# Fitting a helical minibinder to a DUF3189 protein

The site on this DUF3189 domain-containing protein from Eubacteriales posed a mixed chemical problem. A binder had to cover exposed aromatic and aliphatic side chains on a helix and nearby strands, while accommodating polar groups in the bordering loops.

Target sequence: MSGGEQRLVKQLIFYSDTGFPFSILAAAIRTGRLPTDRRPQIKELASVLRHGMGKGDASIYSFEKEADGEKCLALWTHGQGDMVQRAITSFLGLYQIENYTLVKLDYEKTPVMTVGTWLTKLPLLRDTGLGLIHRSIKDIYDELIKDANPIQ

Starting minibinder, 91 residues: MQKKLNKMIDTTLDYTKGAVKKIIENDGDLEDFLKNIDKLRKLLKEAAKEYAKKNGDDDDLSEKEEQEILRDIFKTVWPKLKKEVKEERQQ

Backbone model:
Amino acid sequence: MSGGEQRLVKQLIFYSDTGFPFSILAAAIRTGRLPTDRRPQIKELASVLRHGMGKGDASIYSFEKEADGEKCLALWTHGQGDMVQRAITSFLGLYQIENYTLVKLDYEKTPVMTVGTWLTKLPLLRDTGLGLIHRSIKDIYDELIKDANPIQ
Amino acid sequence: MQKKLNKMIDTTLDYTKGAVKKIIENDGDLEDFLKNIDKLRKLLKEAAKEYAKKNGDDDDLSEKEEQEILRDIFKTVWPKLKKEVKEERQQ
């Protein structure tokens, strides 16, 4: 019926409160930069996270699907996700812009995720930190795949 | 109390409105709009730190305090935005 129109104008915005890169991972899965039929390799994670980790305090990342140019946005809200979400929907709602979907990535942050994230900020320990991140997402990767392809 | 910071917040609100209008006009995208939202977030956190310092508190900003600041900002902006949207739709 109107599914084609929604598909043509809809943009996905993944967001997360934490410094662990859930939103970047979800956008990377959505756009084909991380696999959906297996767990990712460490080198695949390193490539995706270099996009985000090499830029100071950047909070917004854009990913584009190679096949059709579909664009996904990954947002880090620095612990202020409810305020940011309300600001987004309030401003866009005033102009009745509804051709977007907000996906909150609200997973439990484990100690391994925290330590892994911290170690990636230390140049001599970055590879160790990436290894911990790789291990830390094994249990949630199926849920990341599911959330990266939200039901509309 | 910090007049400079308040002016920066007001300016960022105007840029955010402009970014939404550009989306409607197909001259902008959600990324530019989100950049203005993120700048507003940073300014509101800075304002809360200055308020906490002046009251002798820690400089942490609670989620509730952030929501109250955002609500107050929107009370100033909402009537103007609603009027602009209504006028644009009648054209």

All structures and binding effects here were computed rather than measured, and may be mistaken. At each step, a script mutated the reference, meaning the best design so far. Mutated residues always belonged to the binder, and their contact partners to the target.

## 1. T16→S and I37→A

T16 in helix 1 and I37 in helix 2 both lay against target F91, with I37 also touching A87 and I88. Predicted binding was far weaker, and the starting design remained the reference. No reliable bound arrangement emerged. Trimming both side chains may have removed too much hydrophobic support around F91.

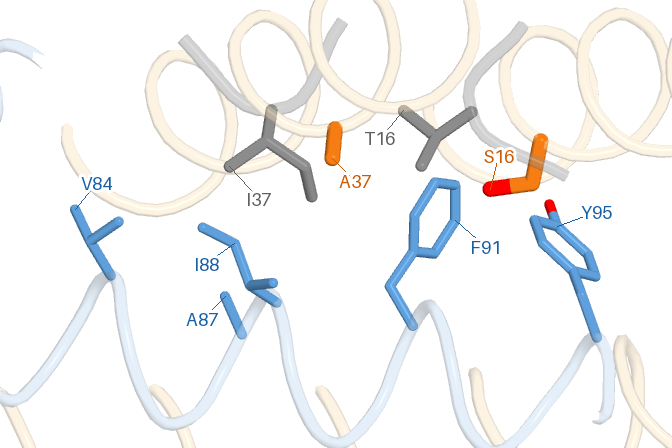
I37→A and T16→S near target A87, I88 and F91, with old side chains gray, new ones orange and target residues blue. The close-ups each come from a single predicted structure, whose polar contacts are dashed; some don't hold up in repeat predictions, and the text doesn't count them.

## 2. V20→L and I37→V

V20 in helix 1 contacted target F91, L92 and Y95, while I37 covered A87, I88 and F91. Predicted binding was essentially unchanged, so the reference stood. L20 lost L92, and V37 only grazed the target. New contacts elsewhere, including binder L40 against F91, may have compensated.

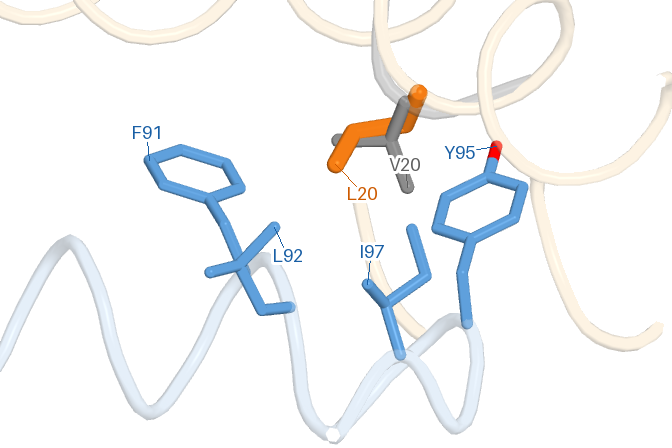
V20→L among target F91, L92, Y95 and I97.

## 3. K75→E and R89→L

In helix 3, K75 had no lasting partner, and R89 hydrogen-bonded to target Q96. The pair was predicted to strengthen binding and was carried forward. E75 formed a salt bridge with target R86, while L89 brushed Y95. Binder Q67 gained a hydrogen bond to the G79 backbone, although the salt bridges to target K71 disappeared. Reversing the charge near R86 plausibly helped, but neither mutation was tested alone.

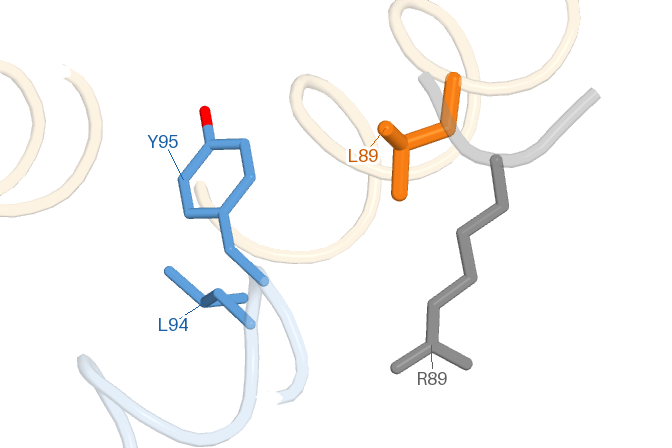
R89→L beside target L94 and Y95, with the old binder overlaid on the new pose.

## 4. K82→E and V85→M

Also in helix 3, K82 skimmed target L94, and V85 rested on L94 and Y95. This variant was a poorer predicted binder and was dropped. E82 settled against L94 and M85 additionally reached F91, so the contacts did not explain the decline.

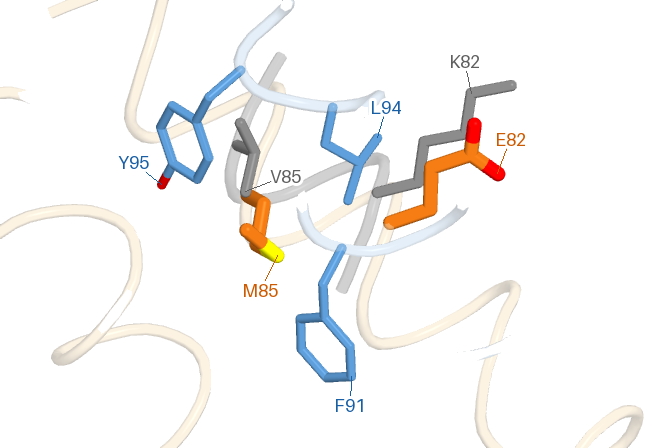
V85→M and K82→E beside target F91, L94 and Y95.

## 5. K35→Q and E88→D

K35 in helix 2 leaned on target I60, and E88 in helix 3 hydrogen-bonded to Y95. The mutations were expected to reduce affinity sharply and were discarded. Q35 still met I60, but D88 had no steady partner. The shorter aspartate probably fell short of the tyrosine, though Q35 could have shared the blame.

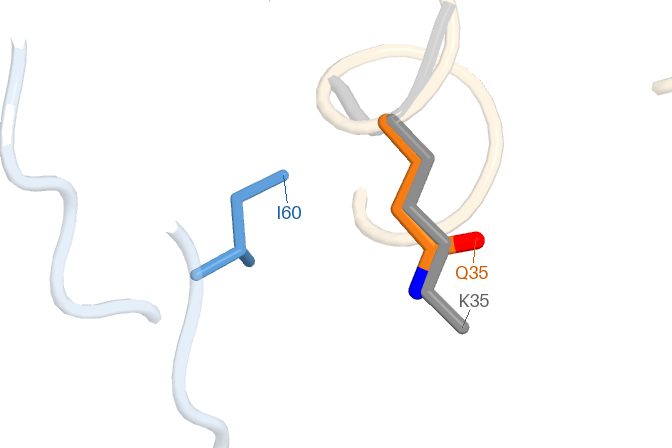
K35→Q next to target I60.

## 6. V20→I and N26→P

V20 sat among target F91, L92 and Y95, whereas loop residue N26 made no persistent contact. The result was inferior by the score and was not kept. I20 lost L92, as leucine had, and P26 stayed unengaged. Valine may have fitted this space more closely, or proline may have strained the loop.

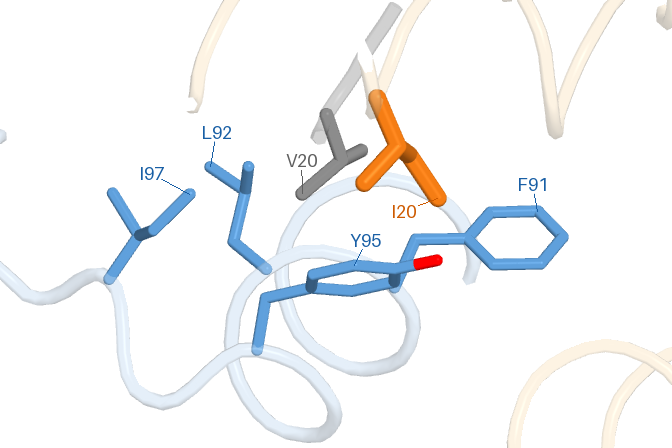
V20→I among target F91, L92, Y95 and I97.

## 7. I23→T and F33→N

I23 in helix 1 touched target I97, and F33 in helix 2 spanned I88, F91 and L92. Predicted binding became much weaker, and the reference stayed. T23 scarcely reached I97, N33 retained only L92, and several other helix 1 contacts vanished. Smaller polar side chains probably covered this greasy patch poorly.

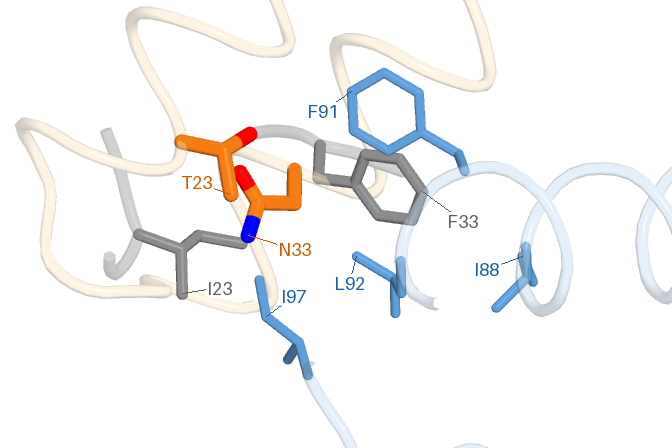
F33→N and I23→T facing target I88, F91, L92 and I97.

## 8. K35→E and F74→W

K35 contacted target I60, and F74 in helix 3 lay over A87. The variant was a better predicted binder and became the reference. E35 kept I60, while W74 reached both A87 and F91, although binder W78 lost F91. The broader indole ring may have covered the target helix better, but its effect could not be separated from the charge reversal.

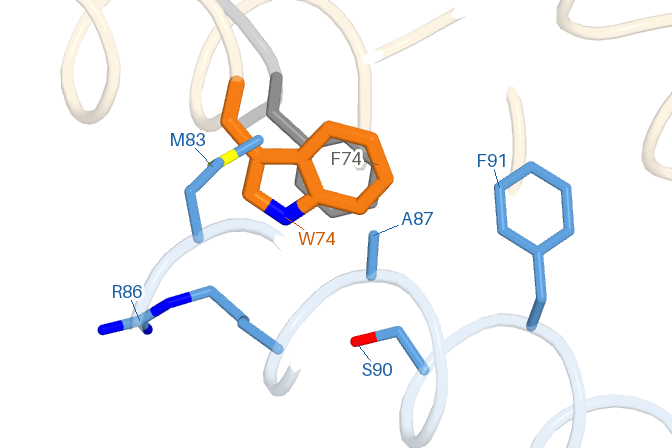
F74→W along target M83, R86, A87, S90 and F91.

## 9. D38→T and E75→F

D38 in helix 2 hydrogen-bonded to target S59, and E75 now touched R86 only lightly. These mutations were predicted to weaken binding and were set aside. T38 lay against S59 and I60 without the hydrogen bond, and F75 found no stable partner. Losing that bond, or the negative charge near R86, could have accounted for the cost.

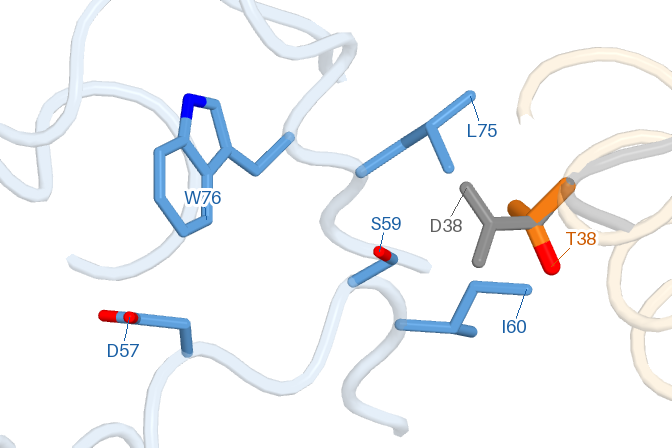
D38→T near target D57, S59, I60, L75 and W76.

## 10. D38→Q and L70→I

The reference still had D38 bonded to target S59, with L70 in helix 3 against Q80. This pair was expected to enhance affinity, and both mutations were kept. Q38 contacted A58, I60 and L75 and hydrogen-bonded to the W76 backbone, while I70 met M83. The backbone of binder R41 also gained a hydrogen bond to Q80. Glutamine's longer reach and neutral amide may have suited this recess better than aspartate or threonine, though I70 could also have contributed.

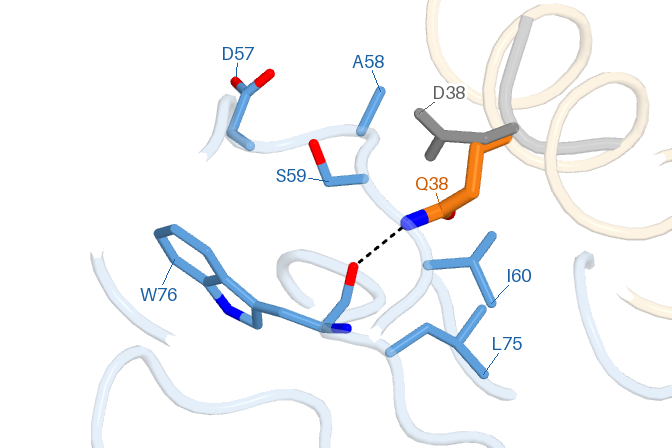
D38→Q near target A58, S59, I60, L75 and W76.

## 11. F33→M and L89→V

F33 covered target I88, F91 and L92, while L89 grazed L94 and Y95. Predicted binding was weaker, so neither mutation survived. M33 kept I88 and L92 but lost F91, as did binder I37, and V89 fell out of contact. Flexible methionine was probably an incomplete substitute for a flat aromatic ring.

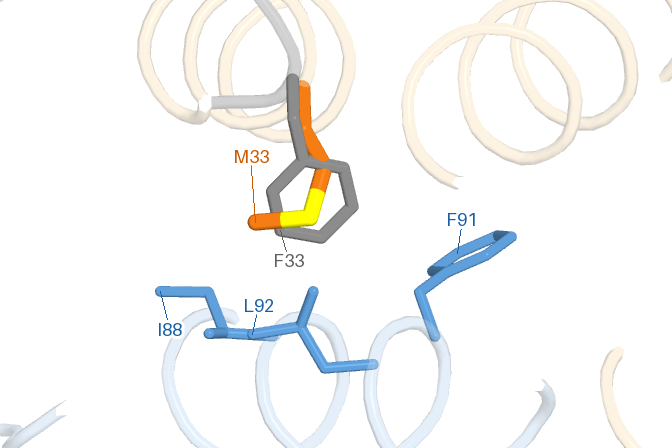
F33→M facing target I88, F91 and L92.

## 12. R41→K and L44→Q

In helix 2, R41 hydrogen-bonded to target Q80 and the D57 backbone while lying along T77, H78, M83 and V84. L44 touched M83. By the score, the variant was far inferior and was rejected. K41 bonded to the T77 backbone and otherwise touched only Q80 and V84, while Q44 lost M83. The salt bridge from binder K42 to D57 also broke. Lysine probably could not reproduce arginine's branching hydrogen bonds, and uncovering M83 may have added to the loss.

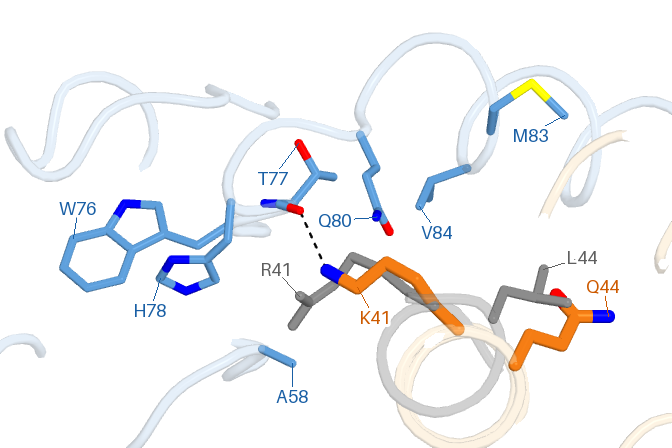
R41→K and L44→Q beside target T77, H78, Q80, M83 and V84.

## 13. I24→K and L34→F

I24 in helix 1 covered target Y95 and I97, and L34 in helix 2 nestled among I13, I60, L73 and I88. A much poorer predicted binder resulted, leaving the reference in place. K24 lost both partners, whereas F34 added L75 and L102. The lost hydrophobic cover may have outweighed those gains, or the ring may have crowded its pocket.

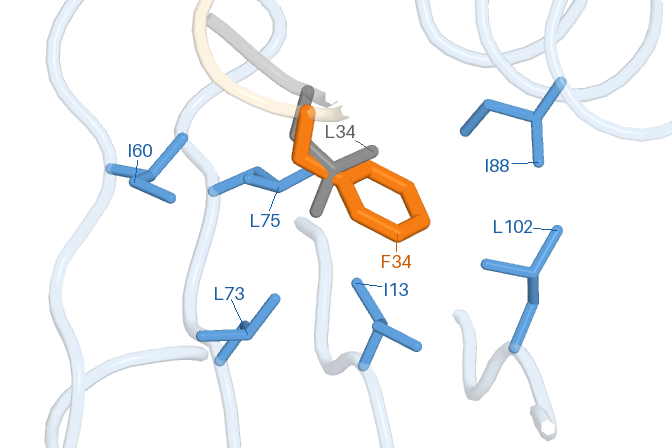
L34→F among target I13, I60, L73, L75, I88 and L102.

## 14. I23→L and L81→F

I23 rested on target I97, and L81 in helix 3 on F91. Expected affinity stayed about level, and the pair was not adopted. L23 traded I97 for a glancing contact with L92, while F81 kept F91. Both positions remained hydrophobic, which may explain the tolerance.

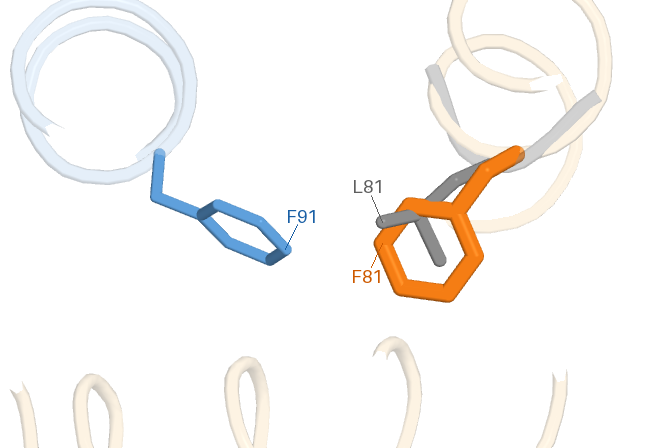
L81→F beside target F91.

## 15. L13→F and W78→Y

L13 in helix 1 touched target F91, and W78 in helix 3 stretched across S90, F91 and L94. The mutations were expected to reduce affinity and were dropped. F13 kept F91, but Y78 lost it. New hydrogen bonds from the binder backbone to target Q11 apparently did not offset the smaller ring at 78 or the extra bulk at 13.

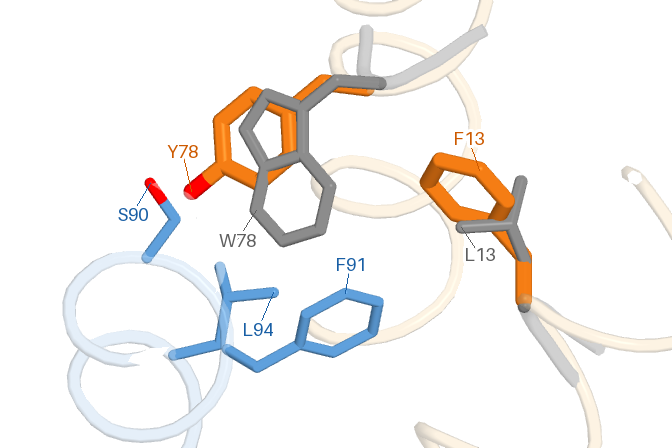
W78→Y and L13→F around target S90, F91 and L94.

## 16. F33→Y and R41→Y

F33 faced target I88, F91 and L92, while R41 linked the D57 and Q80 loops. Binding was predicted to weaken greatly, and the reference was retained. The binder could not be placed with confidence, so its new contacts were unknown. A hydroxyl in the hydrophobic patch and the loss of arginine's hydrogen bonds were both plausible causes.

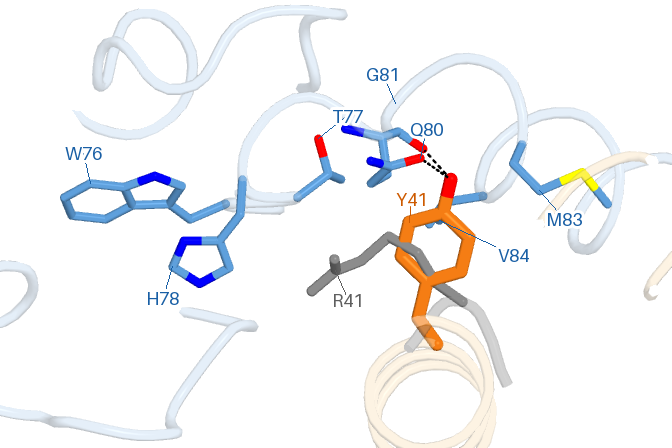
R41→Y near target T77, H78, Q80, M83 and V84.

## 17. Q67→S and E88→T

In helix 3, Q67 hydrogen-bonded to the backbone of target G79, and E88 lightly touched Y95. The variant proved inferior by the score and was not kept. S67 bonded to Q80 instead, T88 made no lasting contact, and binder R41 lost its backbone bond to Q80. The shorter serine may have unsettled the polar network at this loop.

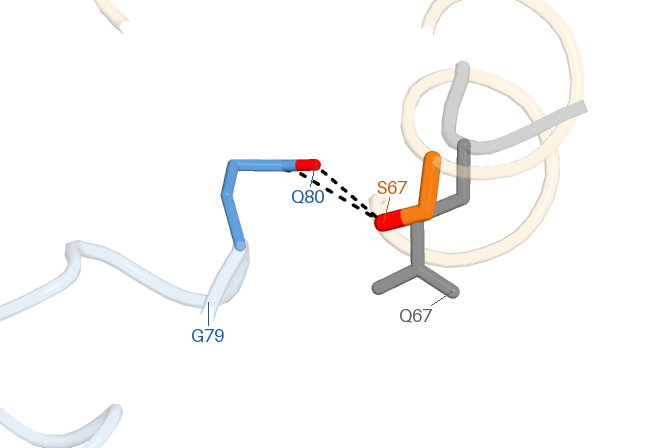
Q67→S beside target G79 and Q80.

## The resulting design and what the predictions favored

The best design came from step 10 and carried K35→E, D38→Q, L70→I, F74→W, K75→E and R89→L. Its predicted binding was far stronger than that of the starting design, and its interface was modelled with confidence.

Final sequence: MQKKLNKMIDTTLDYTKGAVKKIIENDGDLEDFLENIQKLRKLLKEAAKEYAKKNGDDDDLSEKEEQEIIRDIWETVWPKLKKEVKEELQQ

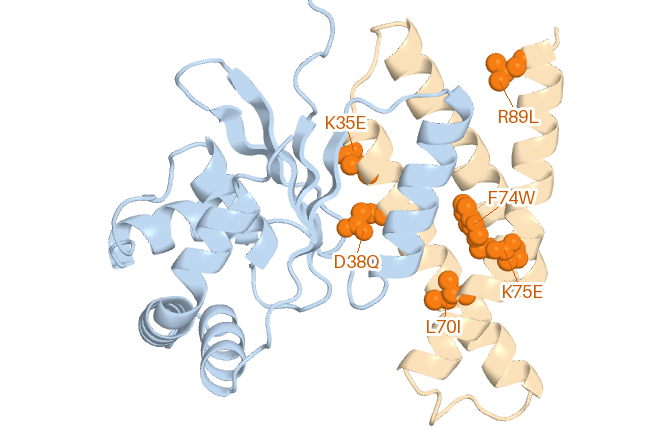
The final complex, with the target pale blue, the binder pale orange and side chains that differ from the start as orange spheres.

The predictions favored hydrophobic cover around target F91, L94 and Y95, drawn from all three binder helices. This came from aromatic F33, W74 and W78, supported by aliphatic L13, V20, I24, I37 and V85, with L34 facing the target strands. At the polar border, they favored long hydrogen-bonding side chains that reached the target backbone, namely binder Q38, R41 and Q67. Glutamates at binder positions 75 and 88 and nonpolar residues at 44 and 70, against target M83, completed the preferred pattern.

Because mutations came in pairs, these preferences remained inferences. Binder positions 23 and 81 appeared to tolerate hydrophobic swaps. The changes to avoid were shrinking the hydrophobic cover or making it polar, replacing F33 or R41, and shortening Q67 or E88. Added bulk at 34 or 85 reached more target residues, yet both variants were poorer predicted binders.